Mutations in a minibinder against a Shewanella DUF2057 protein

Our target was a DUF2057 domain-containing protein from Shewanella: MKTFIKSFVITAGLLLSSLASAATINLPEQLGLQAVNGERDITKPLMLPKGDHLLELRFAEMYASNADDSGQWLRSGPLYLPLSVGDEQLLTLTLPKLYSYDEARRFLKAPKATLSRDGKSDGQVILLDHAAMMAKMAAAH

The starting binder had 64 residues: SYEAQDEEDRIIALMYGEFIKSLERQIEAAGGNDAALKAQLRAVQEMFRRFQAAVRERLRRRAQ

Computed backbone of the complex, before any changes:
């Protein structure tokens, strides 16, 4: 008769306590979140753990001059934002007020947003298009 | 400092990895027929290989 000792690796709850804090990330309505670190399955509210992240965004807004105007959509290609999360609880990205299609088009030539951390301004951040992404990565060499 | 260099290297590596994934998705959305996007992907992949080699060399010299 065979005696089997099943090696149950008893999961003596090897709990590596991760003290990862997470921050809520608020984006303006004009910036559609397409991916975070390459993952497109994004739940609301957006929460990111402490560390470095890359957001893929797209600008979209409709501009109309009056109630009878069906409007014009202005949409960008992909815009990338490297984002470092520290010990903050809330990061907020804010765009300047863009009152017209032409003003928004000019904004999109070098788009910048204001970043605040727990209600304190941390200055402006650049939203990187394709060319800017390549330039930044090439400069690292 | 070593810490500042290592942090910058991590950020750049993250940018390469995610940008490549984004380009791959854009090519797939175009049905695999966008030659300009494919050329961009190849260029970025080559840049990433060179970056990784440079990082490995820096770490190797640090260990000496």

All the structures and binding effects here were predicted by computer, and none was measured at the bench.

Let us begin with the site. The binder's first helix lay across the target's strand residues D52, H53, L54 and P82, its loop from N37 to R40, and its methionine-rich helix from H130 to A138. The binder's second helix met that same helix and the target's tail. Each variant was compared with the best design so far, the baseline.

We start with I12E, in the first helix, where the isoleucine rested against the target's A140. In simulations of the complex, this variant was predicted to bind less favorably than the baseline and was set aside. The glutamate hydrogen-bonded to the target's H141, which probably did not repay the loss of nonpolar contact.

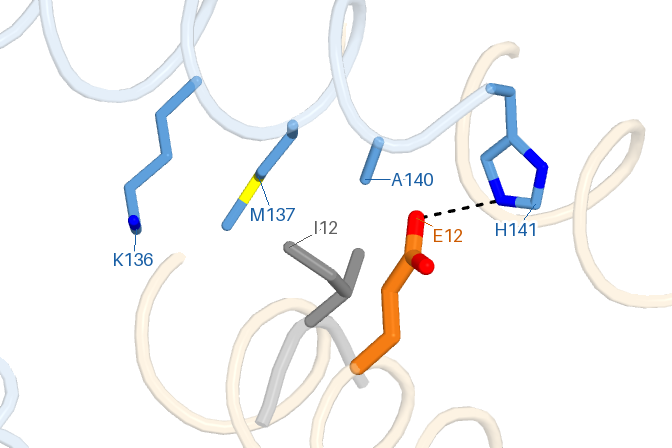
I12E beside target K136, M137, A140 and H141, with the old side chain gray, the new one orange and target residues blue. Here and below, any dashes link polar atoms that lie close in one sampled model; the text goes by what most predictions agree on, which may be fewer bonds.

Q26W replaced a glutamine that only grazed the target's P78, Y80 and H130. This form was predicted to grip the target far less tightly. No reliable pose emerged, perhaps because this edge of the interface had no room for tryptophan.

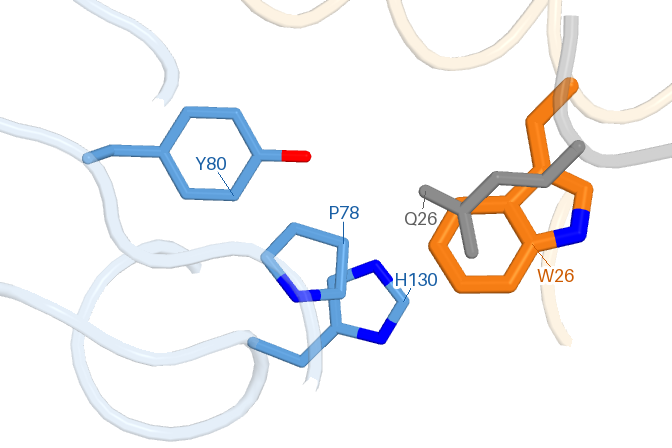
Q26W laid onto the baseline pose, near target P78, Y80 and H130.

M15F/F51T changed a methionine nestled among the target's P82, M133, K136 and M137, and a second-helix phenylalanine touching its H141. Computed binding was much worse than the baseline's, with no dependable placement. A rigid ring may have fitted poorly where flexible methionine sat, though either mutation could have been responsible.

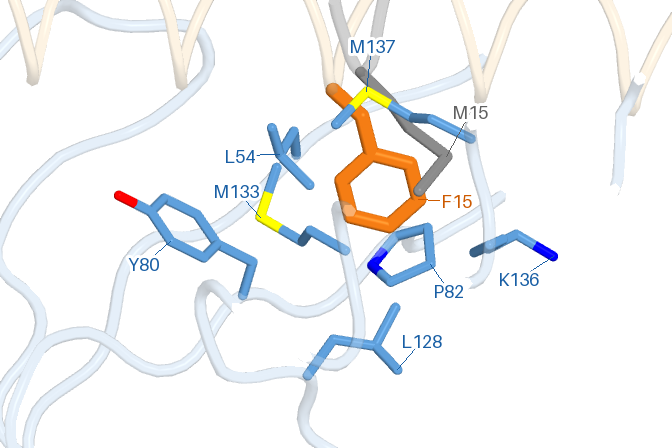
M15F among target L54, P82, M133, K136 and M137.

Next came E18Q/R25A. Both original residues hydrogen-bonded to the backbone of the target's G38. E18 also touched the target's N37 and L54, while R25 paired with its E56 and lay against its like-charged R40. The predicted result was parity, so the baseline stayed. Q18 bonded to the target's backbone at N37 and G38, and A25 touched only R40. Losing a salt bridge and relieving a repulsion may have roughly cancelled.

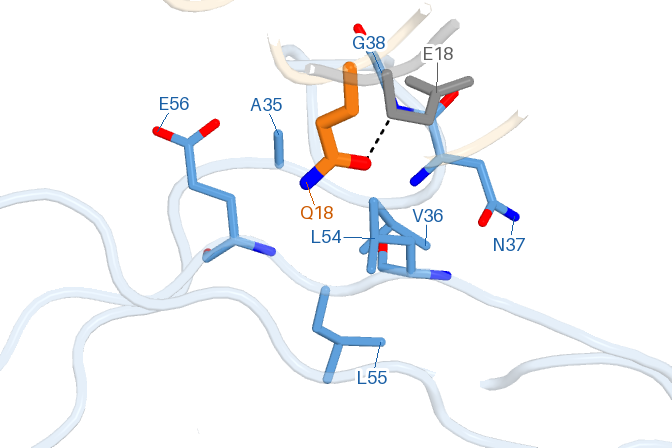
E18Q near target N37, G38, L54 and E56.

E7R/A54R replaced a glutamate near the target's acidic D52 and a second-helix alanine with no lasting contact. With both applied, predicted binding was enhanced, and this became the baseline. R7 lay against the target's D52, while R54 bonded to its A140 backbone and touched its H141. The binder's E8 and R10 gained salt bridges to the target's K136 and D52, respectively. Better charge matching and longer reach could both have helped.

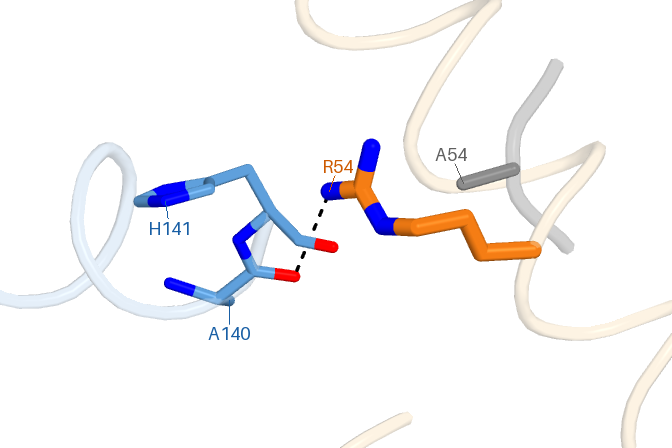
A54R beside target A140 and H141.

Y16F removed the hydroxyl from a tyrosine that leaned on the target's M137 and hydrogen-bonded to its backbone. In simulations, the variant was predicted to bind about as favorably as the baseline and was not adopted. The ring still met M137, suggesting that the hydroxyl was dispensable.

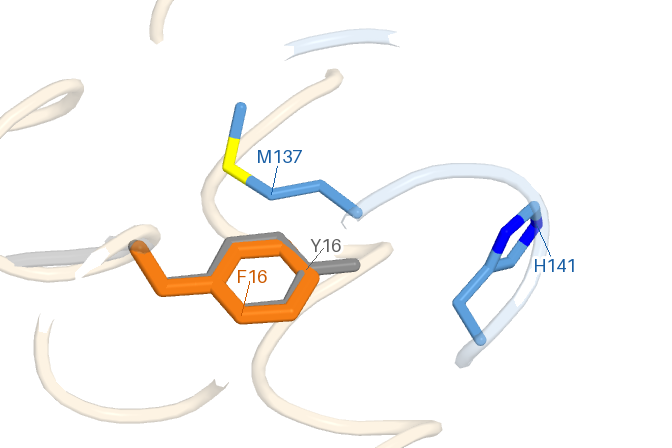
Y16F beside target M137 and H141.

L14D/E18R altered a leucine lying on the target's N37, H53 and L54, and a glutamate now touching its Y80, near its E56. The modelled grip was far weaker, and the binder could not be placed with confidence. Burying an aspartate in the leucine's place was plausibly costly, although the arginine may have contributed.

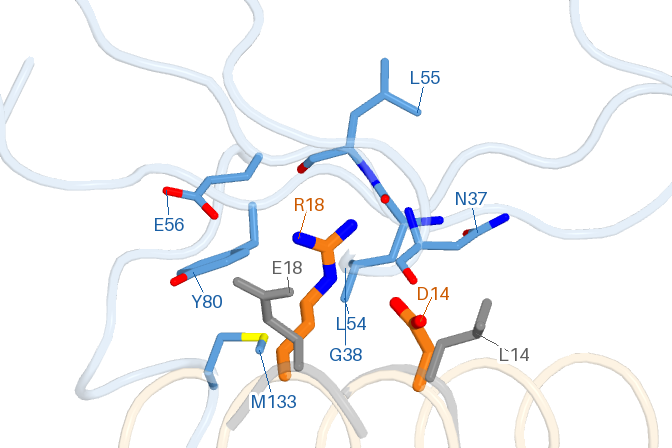
L14D/E18R laid onto the baseline pose, near target N37, L54, E56 and Y80.

L14F/F19H changed that same leucine along with a phenylalanine resting on the target's H130, M134 and M137. Predicted binding was much worse than the baseline's, again without a trustworthy pose. A ring at binder position 14 might have crowded the target's strand, but the two effects could not be separated.

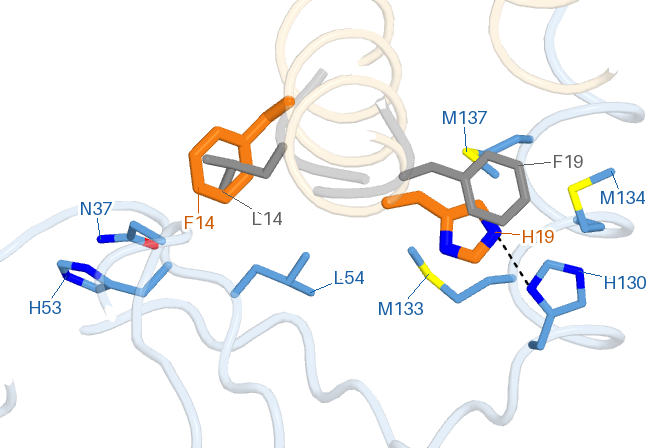
L14F/F19H near target N37, H53, L54, H130, M134 and M137.

R7K exchanged one positive residue for another against the target's D52. The computed result was a tie, and arginine stayed. The lysine hydrogen-bonded to the target's S84, so this position seemed to accept either long, basic side chain.

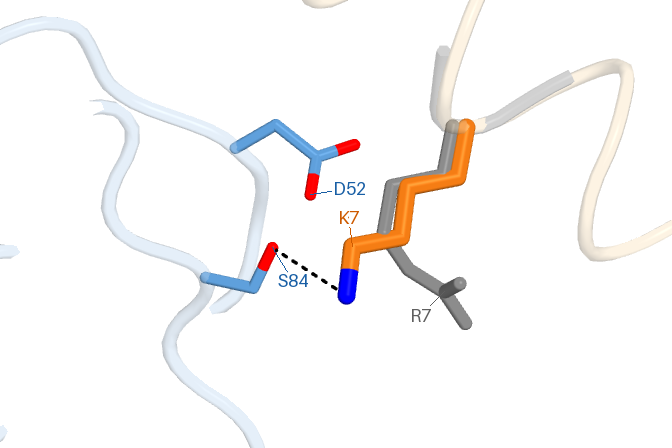
R7K beside target D52 and S84.

R10Y replaced the arginine that formed a salt bridge with the target's D52. With this mutation, binding was predicted to improve, and it was carried forward. The tyrosine lay against D52, as did the binder's I11, and the binder's E18 regained its bond to the target's G38 backbone. Closer packing may have outweighed the salt bridges lost here and elsewhere.

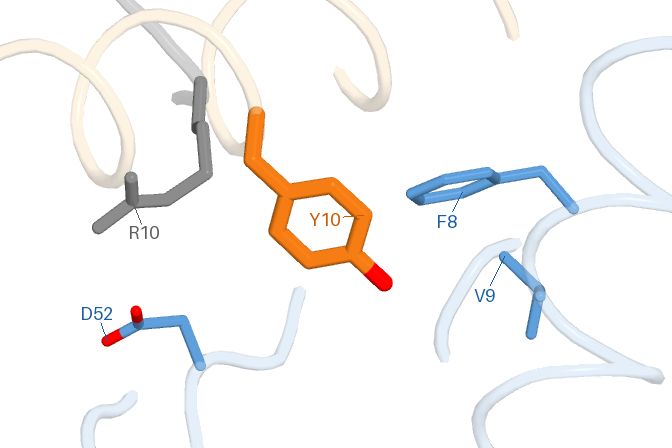
R10Y with target F8, V9 and D52.

E18H changed the glutamate that bonded to the target's G38 backbone and touched its L54 and Y80, close to its acidic E56. This variant was computed to bind less favorably than the baseline. The histidine contacted the target's L54 and E56 and bonded to its Y80, but the pose shifted and the binder's R25 lost its salt bridge to E56. Accommodating the ring probably cost more than removing the repulsion gained.

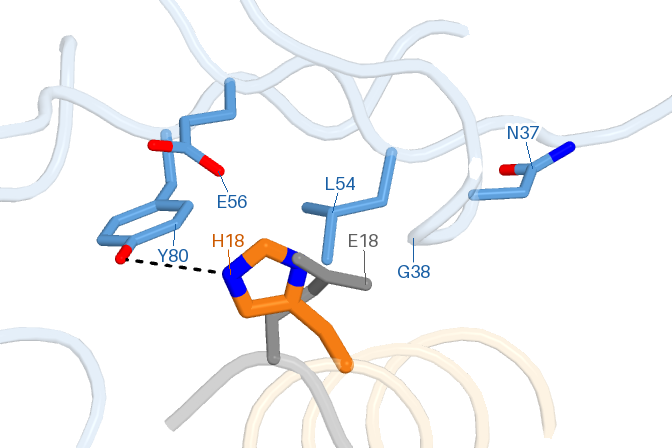
E18H near target G38, L54, E56 and Y80.

F19E put a charge in place of the ring covering the target's H130, M133, M134 and M137. This form was predicted to grip far more tightly, and it became the baseline. The glutamate hydrogen-bonded to the target's H130 while still touching M134 and M137, and the binder's E8 recovered its salt bridge to the target's K136. Its carbon stem apparently preserved enough packing while its tip found a polar partner.

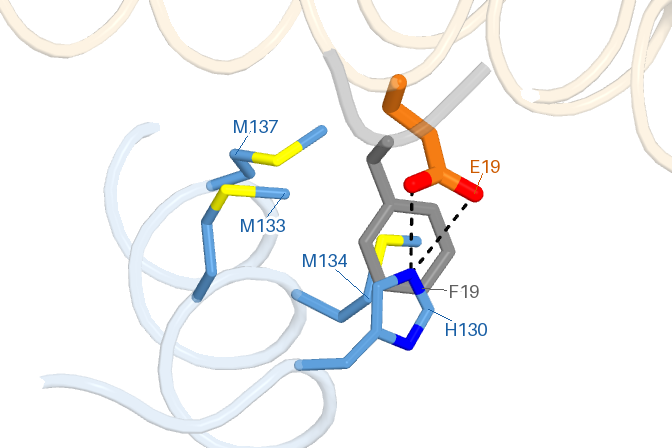
F19E among target H130, M133, M134 and M137.

E8D/I12K/R25E altered that salt-bridging glutamate, an isoleucine touching the target's K136 and A140, and the arginine beside its R40. Computed binding was much worse than the baseline's, with no convincing pose. Aspartate may have been too short to reach K136, and lysine may have repelled it, but no mutation could be singled out.

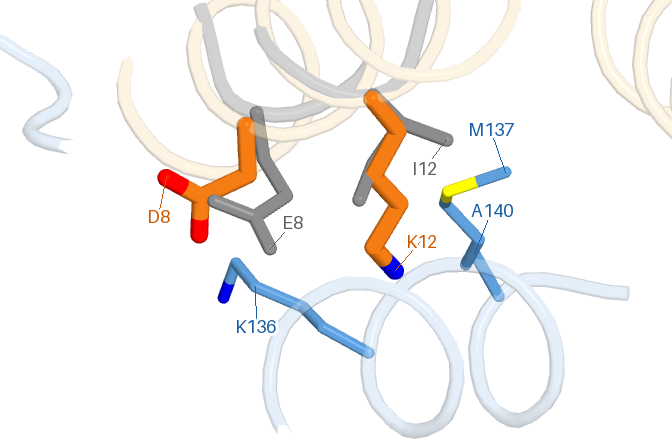
E8D and I12K laid onto the baseline pose, near target K136, M137 and A140.

L14P returned to the leucine on the target's N37, H53 and L54. The predicted result was a large loss, and no reliable complex formed in the model. Proline lacks the backbone hydrogen that a helix uses for bonding, so it likely distorted the first helix as well as removing the leucine's contacts.

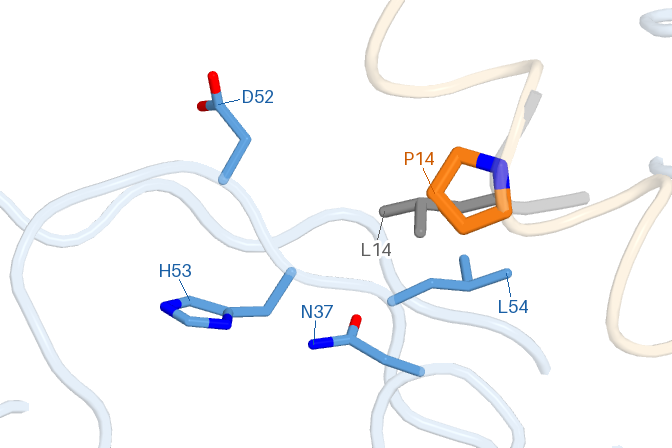
L14P laid onto the baseline pose, near target N37, D52, H53 and L54.

Y16L replaced the tyrosine that touched and hydrogen-bonded to the target's M137. With it applied, predicted binding was sharply reduced. Leucine still reached M137, but the binder's M47 lost contact with the target's A138, and the binder's R54 lost its bond to the target's A140. Since phenylalanine had been tolerated, the aromatic ring seemed to matter, perhaps by helping to seat the second helix.

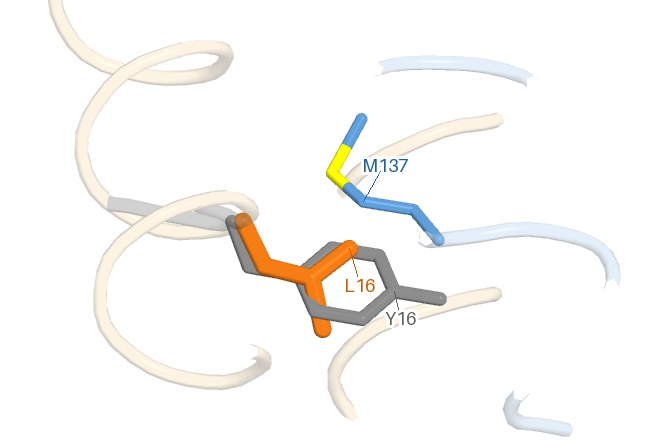
Y16L beside target M137, with the old binder laid onto the new pose.

Y16F/S22Y/M47Q changed the same tyrosine, a serine then lacking any steady contact, and the methionine on the target's A138. In simulations, the variant was predicted to bind less favorably. F16 kept the target's M137 and Y22 reached its H130, while Q47 held no contact. Given the earlier tolerance of Y16F, the cost more likely came from bulk at binder position 22 or polarity at 47.

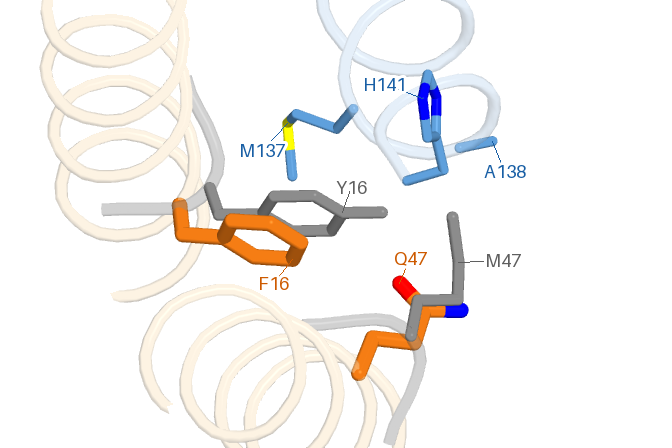
Y16F and M47Q near target M137, A138 and H141.

R7K/I12L/R25M replaced an arginine now salt-bridged to the target's D52, the isoleucine on its K136 and A140, and the arginine against its R40. The modelled grip was far weaker. K7 kept the salt bridge and bonded to the target's S84, L12 added contact with its M137, and M25 lost touch with the target. These modest changes did not explain so large a drop.

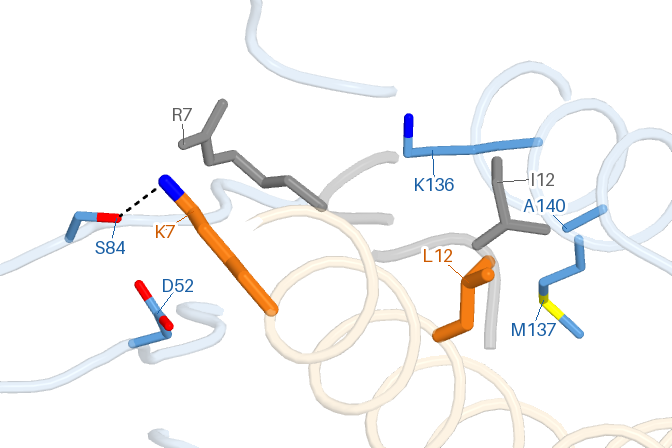
R7K and I12L near target D52, S84, K136, M137 and A140.

Y10R/E18A/F51Q changed the tyrosine on the target's D52, the glutamate on its G38 and L54 near E56, and the phenylalanine on its A140. Predicted binding was better than the baseline's, and all three were kept. R10 restored its salt bridge to D52, A18 and Q51 only brushed the target, and the binder's K21 gained contacts with the target's N37 and E39. Removing an acid near E56 without adding bulk may have helped, although no variant isolated that effect.

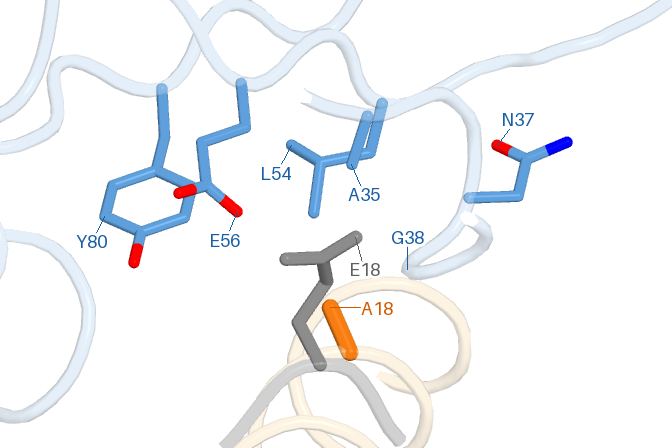
E18A near target N37, G38, L54, E56 and Y80.

That variant was the best overall. It differed from the start by E7R/E18A/F19E/F51Q/A54R and was predicted to bind far better, with a confidently modelled interface.

Its sequence was: SYEAQDREDRIIALMYGAEIKSLERQIEAAGGNDAALKAQLRAVQEMFRRQQARVRERLRRRAQ

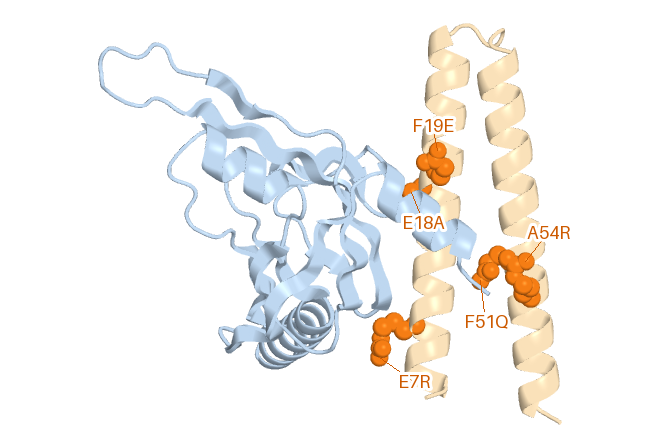
The whole final complex, with the target pale blue, the binder pale orange and side chains that differ from the start as orange spheres.

So what did this target want? The predictions favored an intact first helix with a nonpolar core: the binder's I11 on the target's P82, I12 on its K136 and A140, L14 on its strand around L54, M15 between that strand and its helix, and an aromatic ring at 16 on its M137. Around that core, they favored glutamate at binder position 19 for the target's H130, the clearest single gain, and designs with E8 facing its K136 and K21 facing its E39. Near the target's D52, they accepted arginine or lysine at binder position 7 and tyrosine or arginine at 10, with tyrosine ahead when compared alone. Alanine at 18, glutamine at 51 and arginine at 54 were favored only as parts of combinations.

The predictions argued against glutamate at binder position 12, proline at 14, leucine at 16, histidine at 18 and tryptophan at 26. Every variant that disturbed the binder's I12, L14 or M15 fared worse, though often with other mutations present, so the predictions favored leaving those three in place.